Engineer: What is the target, and where is the site?

Analyst: It is a Streptomyces protein of peptidase inhibitor family I36, possibly a single domain. The site is mostly loops, with a little helix and strand.

Engineer: The target sequence is MSKARLAGTVAAVAAAVALGCGTGTEAQAAAPTSPSAVSPQVTSCPAASGYACFWVNSYRGGTMGKVSGDNPDFRYVHNTSGCTEYPGSWNDCISSVENQGTQCTVFFYSDAQYLGTRHSLSIGDRVNDFSLPSSQGGYNDPNFNDAISSNSWC

The starting nanobody is QVQLQESGGGLVMTGGSLRLSCAVSGRTSSTYAMAWFRQAPGKEREFVSGMRWNKRTPYSADSVKDRFTISRDKTKNTVYLQMNSLKPEDTAVYYCAAGLSRVKRRISNLSVYDYWGQGTQVTVSS

The predicted pose of the binder on its target:
Amino acid sequence: MSKARLAGTVAAVAAAVALGCGTGTEAQAAAPTSPSAVSPQVTSCPAASGYACFWVNSYRGGTMGKVSGDNPDFRYVHNTSGCTEYPGSWNDCISSVENQGTQCTVFFYSDAQYLGTRHSLSIGDRVNDFSLPSSQGGYNDPNFNDAISSNSWC
Amino acid sequence: QVQLQESGGGLVMTGGSLRLSCAVSGRTSSTYAMAWFRQAPGKEREFVSGMRWNKRTPYSADSVKDRFTISRDKTKNTVYLQMNSLKPEDTAVYYCAAGLSRVKRRISNLSVYDYWGQGTQVTVSS
Repeated sequence: MSKARLAGTVAAVAAAVALGCGTGTEAQAAAPTSPSAVSPQVTSCPAASGYACFWVNSYRGGTMGKVSGDNPDFRYVHNTSGCTEYPGSWNDCISSVENQGTQCTVFFYSDAQYLGTRHSLSIGDRVNDFSLPSSQGGYNDPNFNDAISSNSWC
Repeated sequence: QVQLQESGGGLVMTGGSLRLSCAVSGRTSSTYAMAWFRQAPGKEREFVSGMRWNKRTPYSADSVKDRFTISRDKTKNTVYLQMNSLKPEDTAVYYCAAGLSRVKRRISNLSVYDYWGQGTQVTVSS
């Protein structure tokens, strides 16, 4: 099973226009060449932080959230901005994920209580788009987009 | 395209129960969300109950939350609305709706839904 191991070192130079629904970041850019437009920056998941991180939009777009333990129901994982579905929560809101845990694989589930479709994410891996084939670092599962409702750790 | 066909409406007494069905045909593998809406005479169409096609969690409007539940059977490509403890104010035309697009909006929002059935009348008598 291939996961995206994106050693994204490109954040320093050619920042592209951010994708997705993150509205508060469009004015943030730093580029070595003096472009006429400011490109949004993605919020980085702190390396080796012990967190699993997730974003409202694909390719780490929009607001980022994070968890450090098991969560049986993402309706109770607070989302203070950026996601309008089921306001106040991360339930059914997530389009990309990254494991910066230090211990083991994180599992994400499409239903609460660790039910539904399960996908795994090894330490250090990121999935930018759940619909991509496994060979391109995805889960080959477009229906997993905006579906995560619980997580557990191995 | 997606086509929707409701059934199960009719006349029922206050306190009774009714189960609406919505047969879904066409591009069902790309369906994102399904919902029931209703419209009483002189009122705007309002959300009743909805769910993601590929999830089990139902969501219902506060006015029906403890009484109405959406469900689906993927093998029959059918969505249901179980309606219990019916009241005269539940009298309306009930519409099944399907959305194919992944959107960052509440499933109670009309803009999620691209396809609509013809509607089925539910009448609750005193």

Analyst: Numbering runs sequentially along each chain. Every structure and outcome here is computed, with no binding measurements behind it. The starting nanobody, our first reference, has no reliable placement on the target.

Engineer: Then binder Lys55, in CDR2, has no known partners. Is Lys55→Leu predicted to bind more tightly?

Analyst: No, predicted binding is weaker. The mutant also lacks a reliable placement, so contacts cannot explain why.

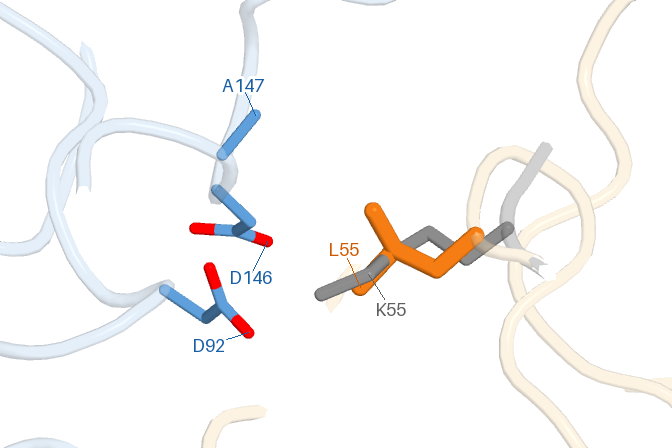
Binder Lys55→Leu near target Asp92, Asp146 and Ala147, overlaid with the old side chain gray, the new one orange and the target blue. Throughout, dashed lines are the polar contacts of just the one model drawn; the text counts only contacts that most of the models share.

Engineer: Tyr59, also in CDR2, has no assigned contacts either. Is Tyr59→Ile a stronger binder?

Analyst: Yes, far stronger in the predictions, and it becomes the reference. A defined pose appears, with Ile59 against target Glu85. Perhaps the smaller side chain fits where the ring cannot.

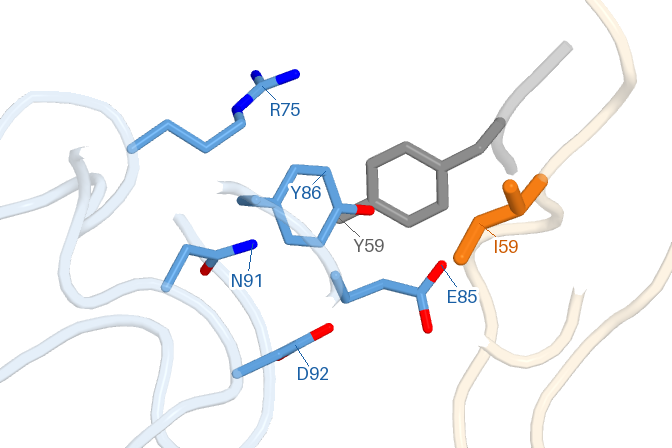
Binder Tyr59→Ile near target Arg75, Glu85, Tyr86 and Asp92.

Engineer: Now Lys55 forms a salt bridge with target Asp92 and hydrogen-bonds to Ser110, Ala147 and Ser149. In CDR3, Arg102 pairs with target Asp146, and Arg105 grazes Thr84 and Glu85. Is combining Lys55→Asn, Arg102→His and Arg105→Glu likely to hurt?

Analyst: Yes, it likely hurts badly, and the pose is lost. Removing positive charge opposite acidic residues is a plausible cause, though no single substitution can be blamed.

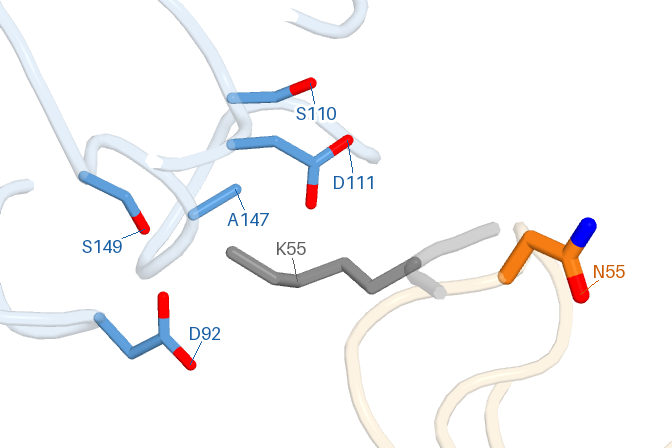
Binder Lys55→Asn overlaid near target Asp92, Ser110, Ala147 and Ser149.

Engineer: Ala33 in CDR1 makes no lasting contact, and Thr57 in CDR2 brushes target Tyr86. Is Ala33→Ser with Thr57→Arg better, worse or the same?

Analyst: Much worse, as modelled, with no dependable pose. Serine might disturb the nanobody's own packing, or arginine might sit poorly near target Arg75. The contacts don't decide it.

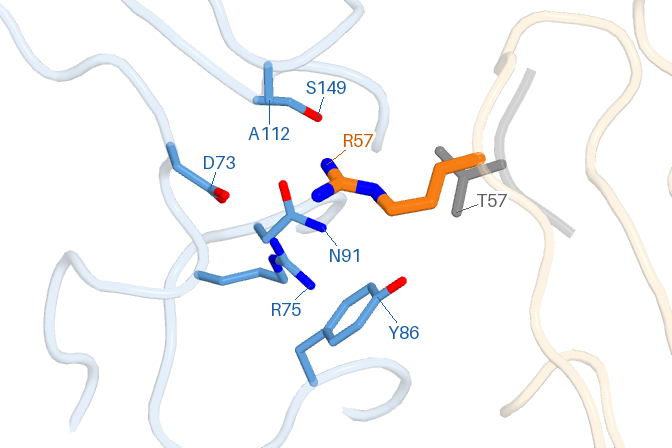
Binder Thr57→Arg near target Asp73, Arg75 and Tyr86.

Engineer: Arg52 in CDR2 hydrogen-bonds to the target backbone at Asn143, Asn145 and Asp146. Arg106 in CDR3 lies along target Thr84, Glu85 and Pro87. How would Arg52→Lys, Arg106→Glu and Arg102→Asn, replacing Asp146's partner, change engagement?

Analyst: They sharply weaken predicted engagement, and the placement becomes uncertain. Asn102 cannot form a salt bridge, and Glu106 would face target Glu85, so either could contribute.

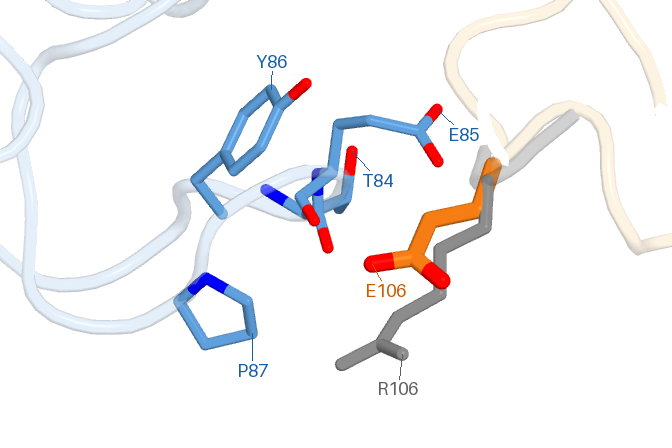
Binder Arg106→Glu overlaid near target Thr84, Glu85 and Pro87.

Engineer: Does Thr57→Arg, beside target Tyr86, bind more tightly when paired with Arg106→Lys, along the Glu85 loop?

Analyst: No, computed binding is essentially unchanged, so the reference stays. Lys106 keeps the packing but loses a hydrogen bond to target Thr84's backbone. Arg57 pairs with target Asp73 but approaches the like-charged Arg75, effects that may cancel. Its tolerance here casts suspicion on Ser33 earlier.

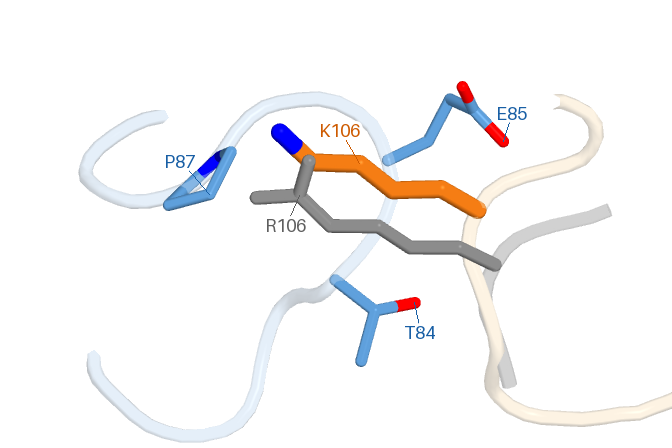
Binder Arg106→Lys near target Thr84, Glu85 and Pro87.

Engineer: Asn54 in CDR2 rests against target Asn143. Is Asn54→Leu stronger, together with Arg106→Lys by the Glu85 loop?

Analyst: Yes, it is predicted stronger, and both substitutions enter the reference. Leu54 reaches target Ser110 and Phe144 as well as Asn143, while Lys106 stays against Thr84 and Glu85. Binder Thr31 gains a backbone hydrogen bond to Asn143. Nonpolar contact with the phenylalanine is a likely benefit, although leucine is not tested alone.

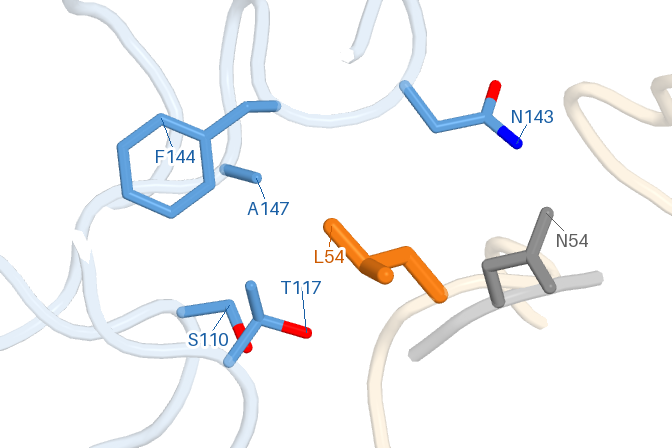
Binder Asn54→Leu near target Ser110, Asn143 and Phe144.

Engineer: Arg56 in CDR2 leans on target Asp111 and hydrogen-bonds to it through its own backbone. Is Arg56→Gly likely to hurt?

Analyst: Yes, severely, according to the predictions, and no clear pose survives. Glycine could still make a backbone bond, so the loss probably reflects missing packing and charge, or a floppier loop.

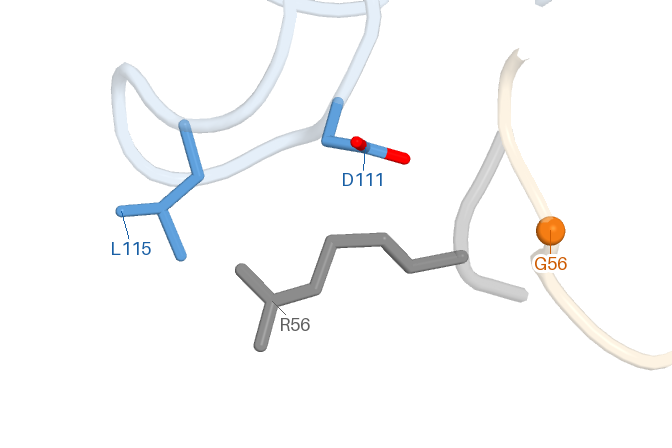
Binder Arg56→Gly overlaid near target Asp111 and Leu115.

Engineer: Arg52 holds the target backbone around Asn145, Thr57 now skims Asp111, and Gly99 in CDR3 has no regular partner. Are Arg52→Lys, Thr57→Arg and Gly99→Arg together better, worse or the same?

Analyst: Better, as computed, and all three join the reference. Lys52 forms a salt bridge with target Asp92 and keeps the bond to Asp146's backbone. Arg57 sits near target Arg75, and Arg99 finds no stable partner. Binder Tyr32 gains contacts with Asn143 and Asn145, and Leu54 reaches Thr117, though Arg102 gives up its contacts with Ser95 and Asp146. The new salt bridge may help, but the credit is shared.

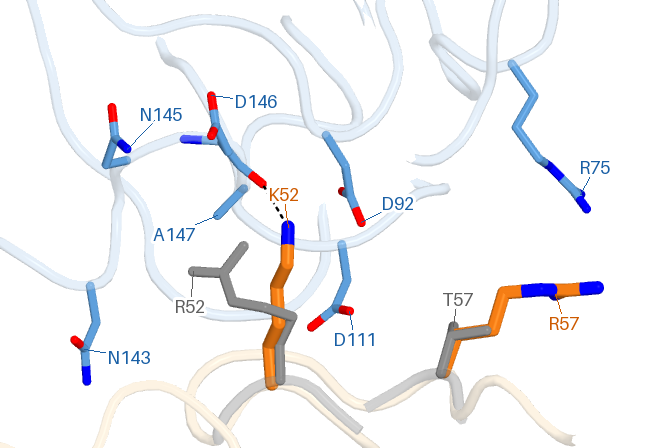
Binder Arg52→Lys and Thr57→Arg near target Arg75, Asp92 and Asp146.

Engineer: Lys106 now only brushes target Thr84 and Glu85. How would Lys106→Glu change engagement?

Analyst: It greatly weakens modelled engagement, leaving no trustworthy pose. Repulsion from Glu85 is the likely reason, since charge matters even without close packing.

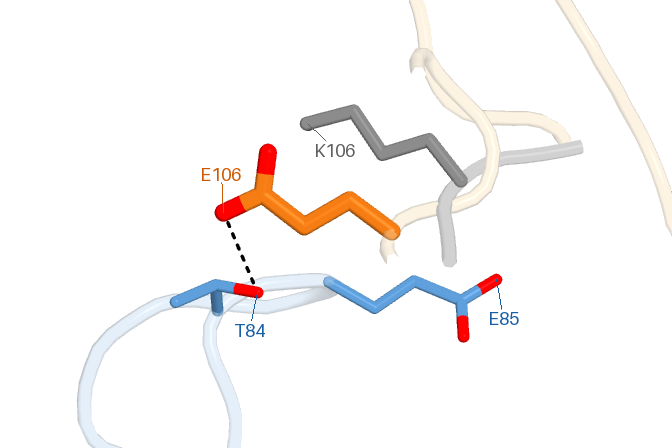
Binder Lys106→Glu near target Thr84 and Glu85.

Engineer: Tyr32 in CDR1 rests on target Asn143 and bonds to Asn145's backbone. Arg102 touches target Pro142 and bonds through its own backbone to Asn145. Does Tyr32→Asn with Arg102→Ile bind more tightly?

Analyst: No, predicted binding is much weaker. Asn32 scarcely reaches Asn143, and Ile102 lies against Asn143, Asn145 and Asp146, with both hydrogen bonds gone. Binder Lys52 gains a salt bridge to Glu85, but Thr31 loses its bond. The shorter side chains seem to hold this polar stretch poorly.

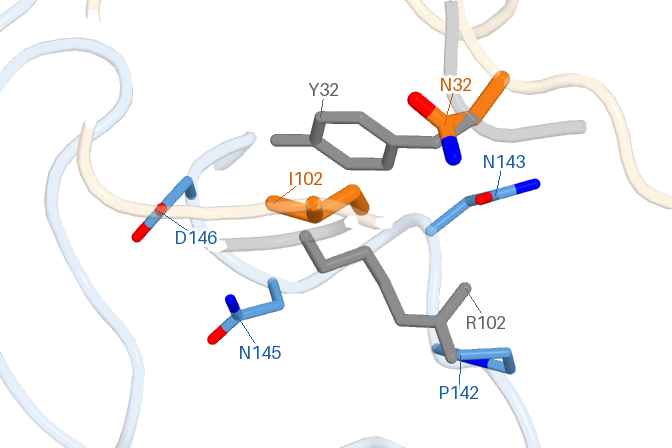
Binder Arg102→Ile and Tyr32→Asn near target Pro142, Asn143, Asn145 and Asp146.

Engineer: Arg57 neighbors target Arg75. Lys104 in CDR3 pairs with target Asp146 and hydrogen-bonds to Ser95 and the backbone of Val56 and Cys93. Is Arg57→Pro with Lys104→Ser stronger?

Analyst: No, far weaker in the predictions, without a settled pose. Serine lacks the reach and charge for that network, and proline may also distort CDR2.

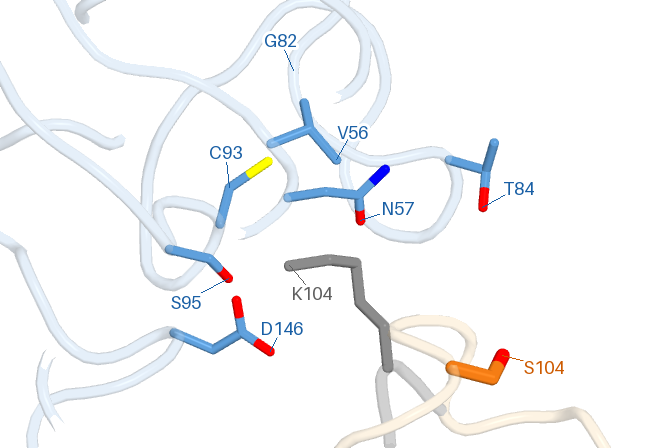
Binder Lys104→Ser near target Val56, Cys93, Ser95 and Asp146.

Engineer: Lys52 pairs with target Asp92, Arg56 leans on Asp111, and Lys106 skims the Glu85 loop. Are Lys52→Arg, Arg56→Tyr and Lys106→His likely to hurt?

Analyst: Yes, they likely hurt greatly, and the placement is lost. Earlier references dock with Arg52, so I suspect the reduced charge at 56 and 106, though nothing is isolated.

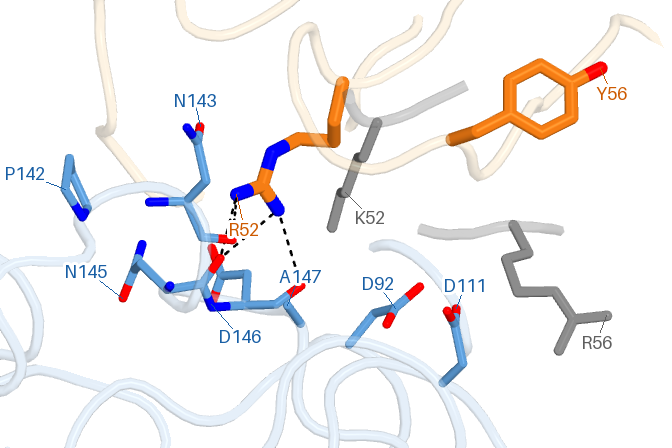
Binder Lys52→Arg and Arg56→Tyr near target Asp92, Asp111 and Asp146.

Engineer: Leu54 nestles against target Ser110, Thr117, Asn143 and Phe144, with Lys106 still near Glu85. Is Leu54→Val with Lys106→Ile better, worse or the same?

Analyst: Far worse, by prediction. Val54 gains a backbone bond to Ser110 but no longer reaches Thr117 or Phe144. Ile106 touches Glu85 without offering a countercharge, and binder Arg102 trades its bond to Asn145 for one to Asn143. Lost reach and lost charge could both matter.

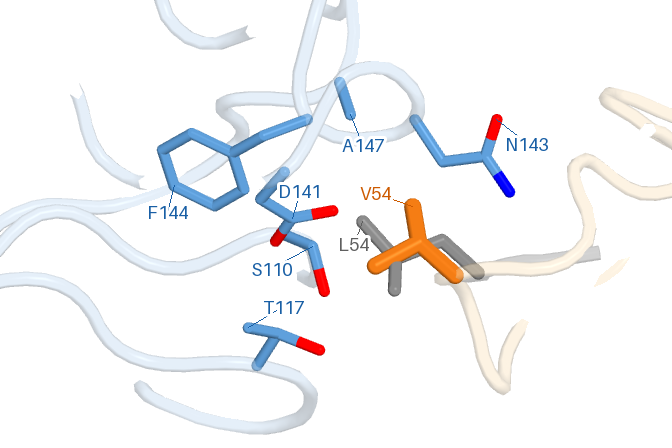
Binder Leu54→Val near target Ser110, Thr117, Asn143 and Phe144.

Engineer: Lys55 anchors on target Asp92 and its polar neighbors, and Arg56 on Asp111. How would Lys55→Leu with Arg56→Leu change engagement?

Analyst: Computed engagement weakens greatly. Leu55 keeps only its contact with target Ala147, Leu56 hardly meets Asp111, and binder Lys52 loses its salt bridge. Binder Arg57 now pairs with both aspartates, evidently without compensating. This acidic patch seems a poor home for leucine.

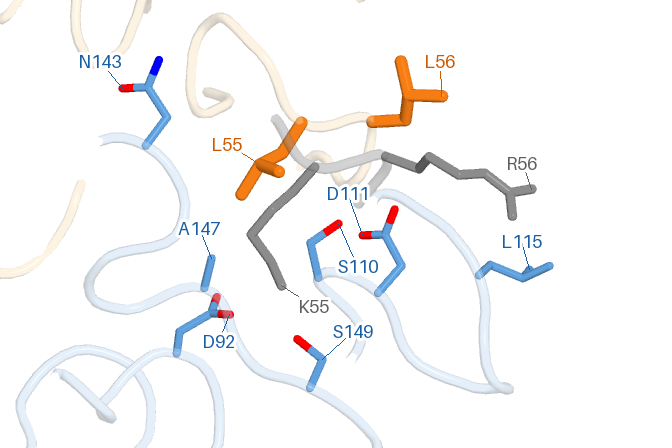
Binder Lys55→Leu and Arg56→Leu near target Asp92, Asp111, Ala147 and Ser149.

Engineer: Thr31 in CDR1 bonds through its backbone to target Asn143, Leu54 sits against Phe144, and Arg105 grazes the Glu85 loop. Do Thr31→Ile, Leu54→Ile and Arg105→Tyr bind more tightly?

Analyst: No, predicted binding is about the same, and the reference stays. Each new residue keeps its predecessor's contacts, although binder Lys55 slips off target Ala147. Apparently isoleucine is large enough at 54, and the side chains at 31 and 105 matter less.

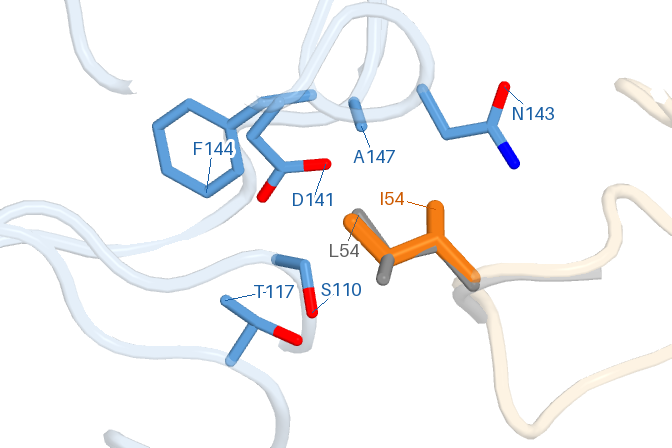
Binder Leu54→Ile near target Ser110, Thr117, Asn143 and Phe144.

Engineer: Which design is best overall?

Analyst: The one carrying Arg52→Lys, Asn54→Leu, Thr57→Arg, Tyr59→Ile, Gly99→Arg and Arg106→Lys. It has a confidently modelled interface and is predicted to bind far better than the start.

Its sequence is QVQLQESGGGLVMTGGSLRLSCAVSGRTSSTYAMAWFRQAPGKEREFVSGMKWLKRRPISADSVKDRFTISRDKTKNTVYLQMNSLKPEDTAVYYCAARLSRVKRKISNLSVYDYWGQGTQVTVSS

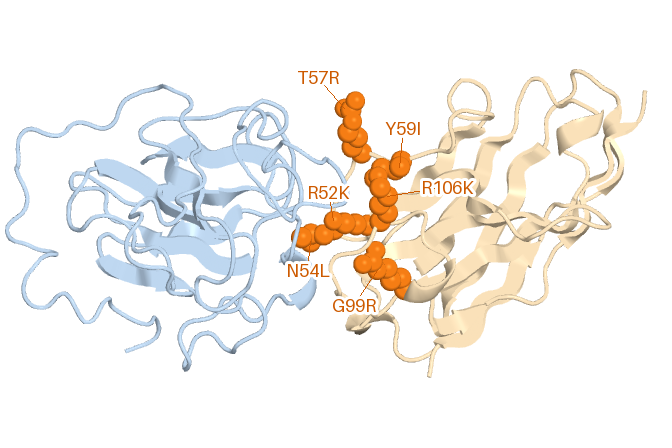
The final complex, with the target pale blue, the binder pale orange and the substituted side chains as orange spheres.

Engineer: What does this target want from a binder?

Analyst: The predictions favor long, positive side chains facing its acidic residues: binder Lys52 and Lys55 at target Asp92, Arg56 at Asp111, Lys104 at Asp146, and lysine or arginine at 106 near Glu85. They also favor Ile59 against target Glu85, where binder Ile107 adds packing and a backbone bond, and leucine or isoleucine at 54 against Phe144. Binder Tyr32, Arg102 and the backbone at 31 hold the target's stretch from Pro142 to Asn145.

The clearest things to avoid are tyrosine at 59, leucine at 55, glycine at 56 and glutamate at 106. Combined substitutions also caution against shortening 32, 54, 102 or 104, and against stripping positive charge from the residues facing those acidic groups.